# Reading the interface between a minibinder and a cyanobacterial isomerase

The surface this binder covers is made of strands, short helical stretches and loops, with aromatic and aliphatic side chains lying among polar and charged ones. It belongs to a peptidyl-prolyl cis-trans isomerase from Cyanophyceae.

Target sequence: MKIRKSGWLSVVCVFLITTTTLFGCSSPEANSTPDNSSITQTSQPASSGSVNMDNYKPRLDGTAVVEMIIKGKPVTIEIDGNAAPVTAGNFVDLVERGFYNGLTFHRVVTEPQPFVAQGGDPQGRGTGGFVDPETKQSRYVPLEILLKDEKEPIYGKAIGQQATARTPIVALPHKRGAIAMARSQQPNSASSQFYFALSDINFLDGDYAVFGYVTKGMEVIDTIKQGDKIDSAKVISGAENLKK

Starting minibinder, 69 residues: MKKFDREKFLKEAREAMRKQPEKAEEIFEEFVRLAKKQIREAGQGGLLFDVLEEVKMIMITVQRELAAQ

The predicted pose of the binder on its target:
Amino acid sequence: MKIRKSGWLSVVCVFLITTTTLFGCSSPEANSTPDNSSITQTSQPASSGSVNMDNYKPRLDGTAVVEMIIKGKPVTIEIDGNAAPVTAGNFVDLVERGFYNGLTFHRVVTEPQPFVAQGGDPQGRGTGGFVDPETKQSRYVPLEILLKDEKEPIYGKAIGQQATARTPIVALPHKRGAIAMARSQQPNSASSQFYFALSDINFLDGDYAVFGYVTKGMEVIDTIKQGDKIDSAKVISGAENLKK
Amino acid sequence: MKKFDREKFLKEAREAMRKQPEKAEEIFEEFVRLAKKQIREAGQGGLLFDVLEEVKMIMITVQRELAAQ
């Protein structure tokens, strides 16, 4: 809300949209200008440097199965912690917290062809993520990409943007029914937002982290419209594979 | 540092695909590579998701036009 009177604007404003505003861009953290290397040497560790993910928590060691109810109908999603342990662990943890219950699909793109249904923002606008209630800090997930036939994911690098010319061959491709983490420009900026691939969109491979696939109820996913809610989400098997 | 010119890039993609519509898929793949490279070099990675979607939309539109002939 602006106090500056200004006015006449007004109305416009109503319009608003202004609100979207809000800080529109600030969800992630901080850095409106990314010259990280230089200045902020104050306390912020995680955003750069080499990342050791062996003890990262939450982490999924194995598989889990999540059931979402959308539009009153069940959708079953298999979550792959073997290929995407950090990303899958984050998602399963949020499901177990009840975090996704009632959140919306704020961005759904189906024309000219099916593309994505994106949701998981508690603010409903694409600008929010998970703030851990115990630490009061935003939690971010590094970009996690496992190449086909490799043993460990690559962290923190958008490999599809590397200059090798071709879309990389990944262990979890963006085929129809994939679930993947949304993020901002920075590779390590994912938090709670995710999308379903409504078609084969493999040109995203190497740049966004897939962590599972819909195994039942894809036809429900196909009917999602912007504003539709996740009625509930729960882990129906594999919760013991989540390590906190 | 050279800014990524989204409007010019998409115009070039559309023109290239319309010039050889029977090769639209091959040209699409080349423009995907170019977008990934150019957006990375410009430091504007937040554009990538949307730019790739738009290039795909161009390809589909061109393929529909060809099929309608």

Every structure and every effect on binding here is a computed judgement from a prediction model, not a measurement. Each candidate is one edit to the reference, the best design so far, and is compared with it. The first reference is the starting design, which the model cannot place on the target with confidence.

## 1. R33K

What happens when arginine becomes lysine in the binder's helix 2?

Prediction: R33K ranks worse. It keeps the positive charge, but neither version docks reliably, so contacts cannot explain the difference.

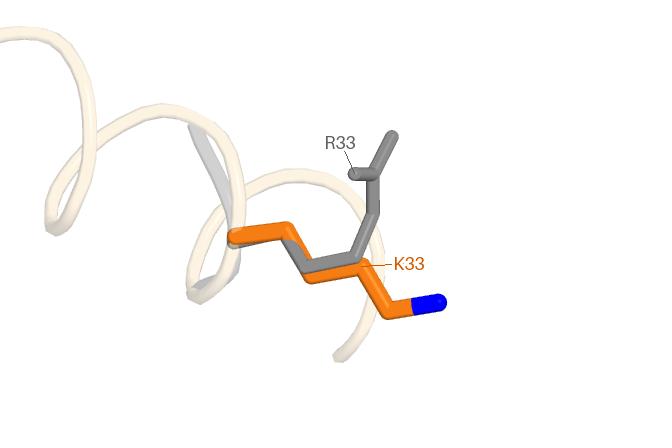
R33K, with the old side chain gray and the new one orange; target residues, blue in these close-ups, are too distant to appear here. In every panel, a dashed line is a polar contact in that particular model; the text follows the consensus of the predictions, so the two can differ.

## 2. I60K

How does a lysine compare with isoleucine in helix 3?

Prediction: I60K is a poorer predicted binder. A branched hydrocarbon becomes a flexible, charged chain, though its partners on the target are uncertain both before and after.

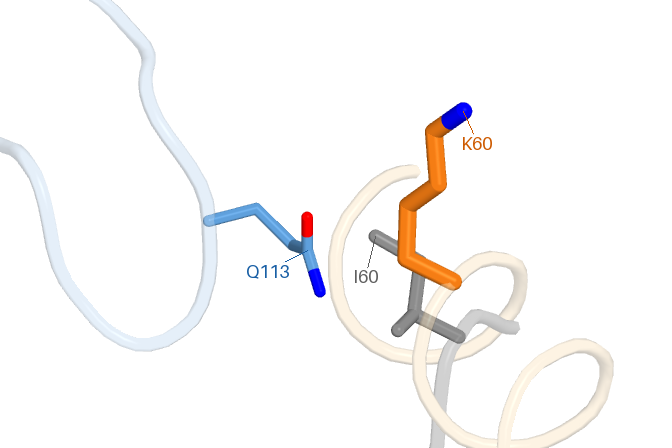
I60K beside target Q113.

## 3. L52I

What if a leucine in helix 3 becomes its isomer?

Prediction: The modelled interaction gets weaker with L52I. Isoleucine branches nearer the backbone and suits helices somewhat less, a possible cause that the uncertain poses cannot confirm.

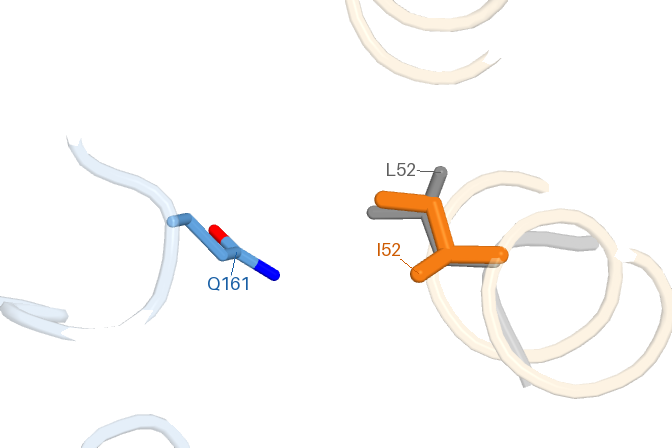
L52I with target Q161.

## 4. G45A

What does adding a methyl group to a loop glycine do?

Prediction: G45A is predicted to destabilize the complex. Alanine restricts the backbone more than glycine, and the binder still has no settled position.

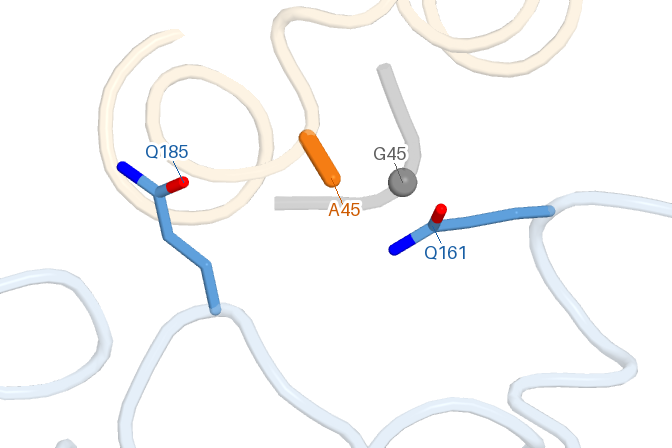
G45A near target Q161 and Q185.

## 5. L48F

How does an aromatic ring fare in place of this helix 3 leucine?

Prediction: L48F ranks about the same and is not kept. Both side chains are hydrophobic, and neither design yields dependable contacts.

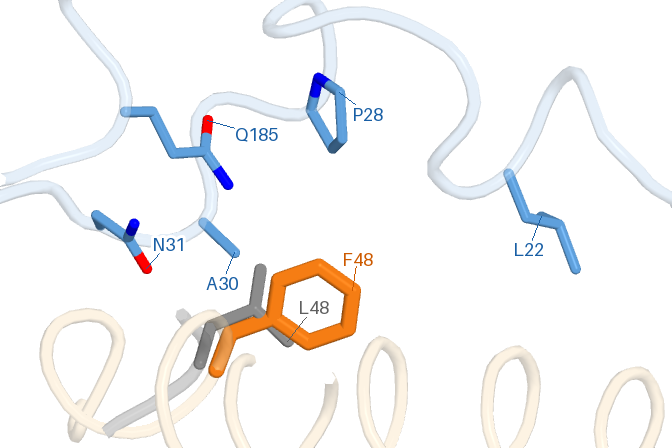
L48F with target L22, P28, A30, N31 and Q185.

## 6. R33I

What if position 33 in helix 2 becomes hydrophobic?

Prediction: R33I leaves the ranking essentially unchanged, with the docking still unresolved. Since isoleucine matches arginine while lysine falls behind, charge alone seems not to govern this position.

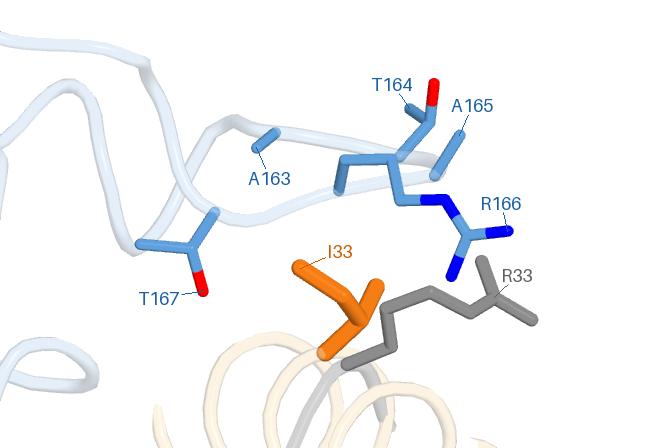
R33I with the target stretch from A163 to T167.

## 7. G45S

How does the loop respond to serine in place of glycine?

Prediction: G45S ranks worse, so the starting design remains the reference. There are no trustworthy contacts to compare, but the setbacks with both alanine and serine suggest that this loop uses glycine's backbone freedom.

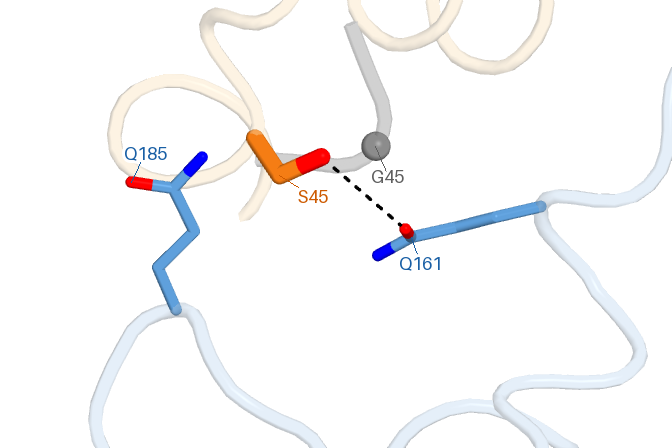
G45S near target Q161 and Q185.

## 8. L47S

What about serine in place of the nearby loop leucine?

Prediction: L47S is a far better predicted binder and becomes the reference. The previously unplaced binder now docks with confidence, yet S47 only grazes target Q185, too little to explain the gain. Perhaps a small polar residue lets the loop and the start of helix 3 settle against the target.

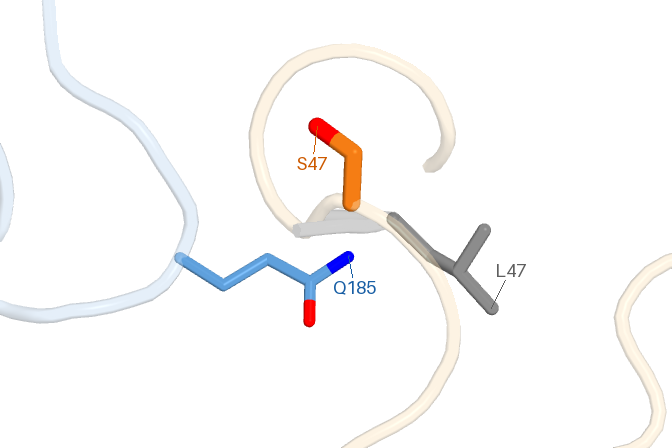
L47S beside target Q185.

## 9. V32L

What follows from lengthening a helix 2 valine to leucine?

Prediction: With V32L, the modelled interaction gets much weaker. Both residues rest against target F203, so no lost partner accounts for the drop. The space may simply be too tight for an extra carbon.

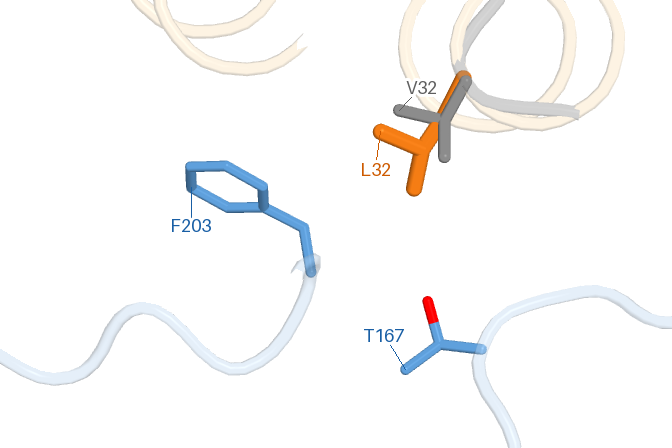
V32L with target T167 and F203.

## 10. L48Q

How does a polar amide compare with leucine early in helix 3?

Prediction: L48Q ranks far worse. Binder L48 lies against target Q161 and D207, whereas the glutamine version has no reliable placement. Phenylalanine's neutral result, although on the starting design, fits the inference that this position prefers a hydrophobic side chain despite its polar neighbours.

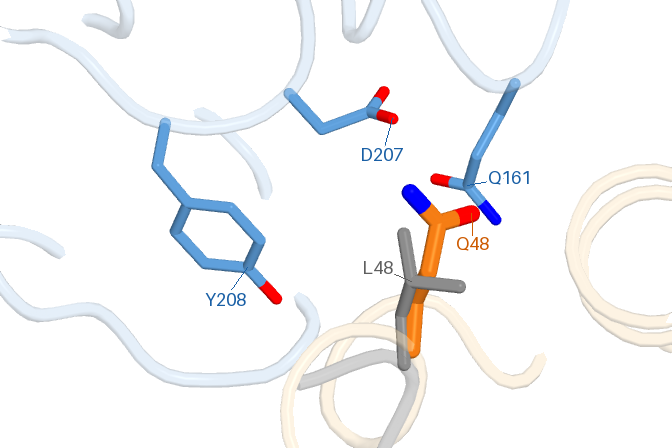
L48Q with target Q161, D207 and Y208.

## 11. I60Y

What does tyrosine do in place of isoleucine late in helix 3?

Prediction: I60Y is a poorer predicted binder. Tyrosine meets target P112 and Q113, as isoleucine does, but the binder shifts. Taken with the earlier lysine result, this suggests that a compact hydrocarbon fits this target loop better.

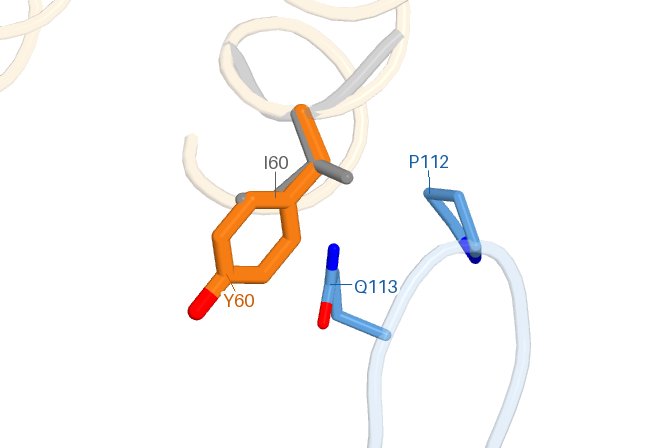
I60Y against target P112 and Q113.

## 12. R64G

What if the arginine near the end of helix 3 becomes glycine?

Prediction: R64G is predicted to destabilize the complex. Binder R64 leans on target P112 and hydrogen-bonds to its backbone, while glycine makes no lasting contact. Losing that tether is a likely cause, and glycine may also loosen the helix.

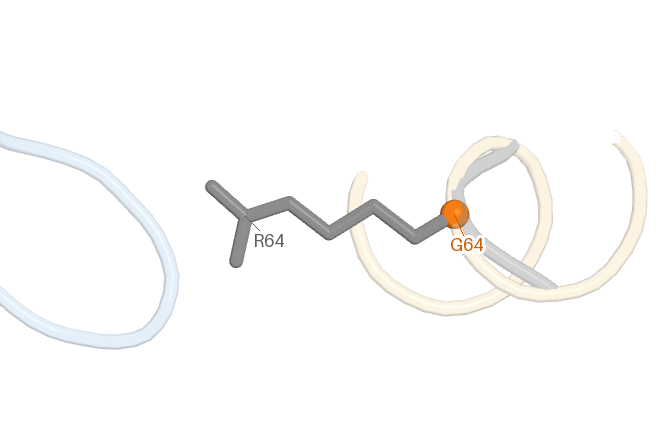
R64G, with no target residue near enough to be drawn.

## 13. F49W

How does tryptophan compare with phenylalanine in helix 3?

Prediction: F49W is a much poorer predicted binder. Binder F49 nestles among target R107, F115, V116, Y195, L204 and Y208, and its backbone hydrogen-bonds to Y208. With tryptophan the docking becomes uncertain, probably because the double ring overfills this largely hydrophobic pocket.

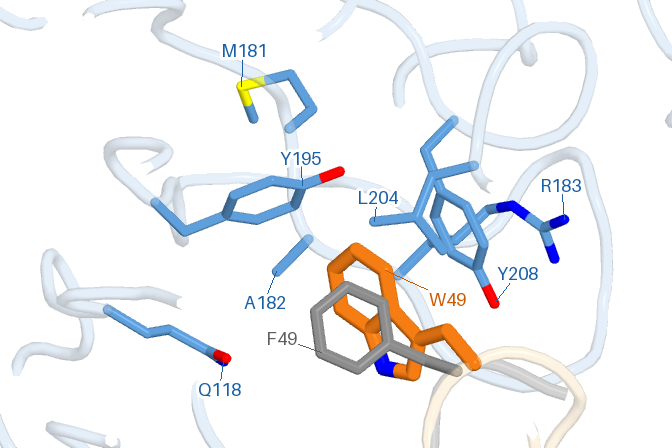
F49W amid target residues including Y195, L204 and Y208.

## 14. K36Q

What happens when a helix 2 lysine becomes glutamine?

Prediction: K36Q greatly weakens the modelled interaction. Binder K36 runs along target G160 and Q161, hydrogen-bonds to the F203 backbone and forms a salt bridge with D207. Neutral, shorter glutamine cannot make that ion pair, which may be why the candidate lacks a dependable pose.

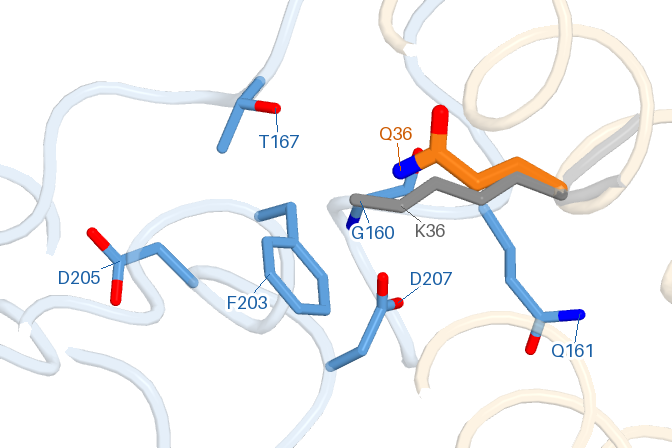
K36Q with target residues including G160, Q161, F203 and D207.

## 15. F49M

What if flexible methionine replaces the ring at position 49?

Prediction: F49M ranks about level with the reference, which keeps F49. Methionine retains target F115, Y195, L204 and Y208, plus the backbone hydrogen bond. It gives up R107 and V116, and binder M57 loses touch with target F115. The pocket apparently needs a hydrophobic group that fits, aromatic or not.

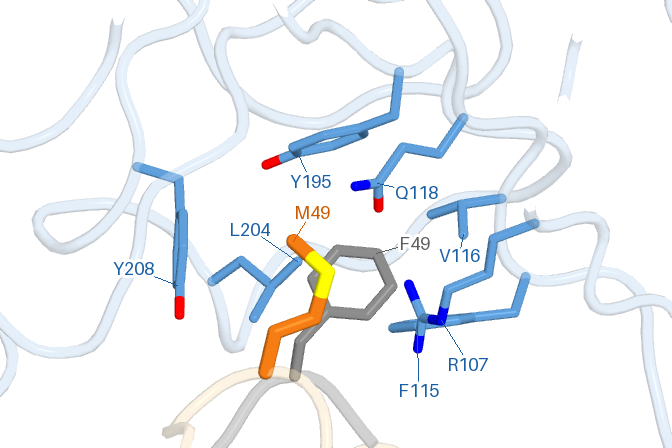
F49M among target residues including F115, Y195, L204 and Y208.

## 16. E53L

What comes of exchanging a helix 3 glutamate for leucine?

Prediction: E53L is predicted to stabilize the complex and joins L47S in the reference. Glutamate forms a salt bridge with target R107 and touches V109 and F115; leucine instead contacts F115 and F203. Target F115 also gains binder K56 as a partner and loses binder F49. Hydrophobic packing against two aromatic rings plausibly outweighs the lost salt bridge.

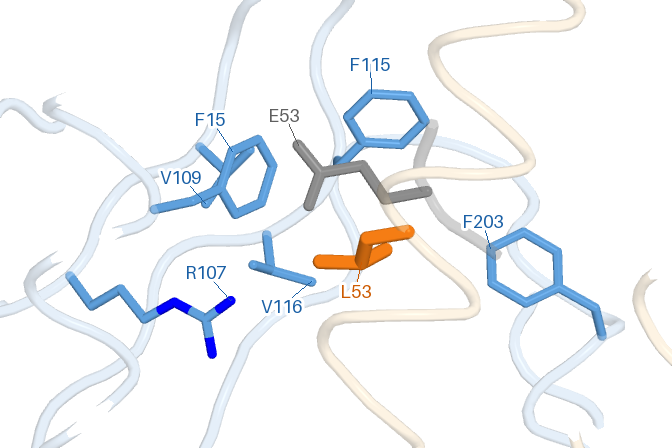
E53L with target residues including R107, V109, F115 and F203.

## 17. D50P

What comes of exchanging a helix 3 aspartate for proline?

Prediction: D50P ranks far worse. Binder D50 supplies the remaining salt bridge to target R107, and the proline version cannot be placed with confidence. Proline both removes the charge and constrains the backbone, so either effect could be responsible.

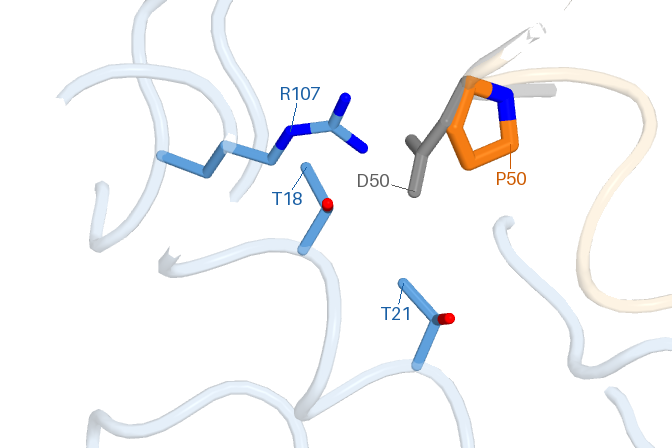
D50P with target T18, T21 and R107.

## What this target wants from a binder

The best design carries L47S and E53L. It ranks far better than the start and has a confidently predicted interface.

Final sequence: MKKFDREKFLKEAREAMRKQPEKAEEIFEEFVRLAKKQIREAGQGGSLFDVLLEVKMIMITVQRELAAQ

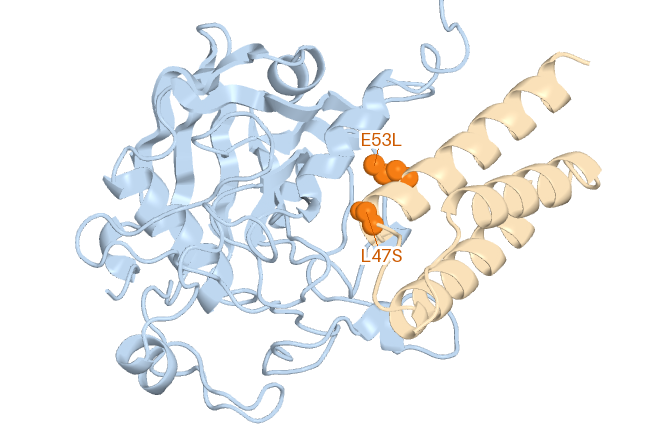
The final complex, with the target pale blue, the binder pale orange and the side chains changed by L47S and E53L as orange spheres.

The predictions favor a hydrophobic face on the binder's helix 3. Phenylalanine or methionine at position 49 fills the pocket around target Y195, L204 and Y208, and leucine at 53 meets target F115 and F203. Binder F28, V32, L52, K56 and M57 also help cover those two rings. Toward the ends of the helix, hydrophobic L48 lies on target Q161 and D207, and compact I60 on P112 and Q113.

Around this core, the predictions favor well-placed charges: lysine at 36 for target D207, aspartate at 50 for target R107, and arginine at 64 for the target's P112 backbone. In the binder's loop, they prefer glycine at 45 and a small, polar serine at 47.

They argue against extra bulk at binder positions 32, 49 and 60, glutamine at 48, and edits that remove the charged anchors at 36, 50 and 64.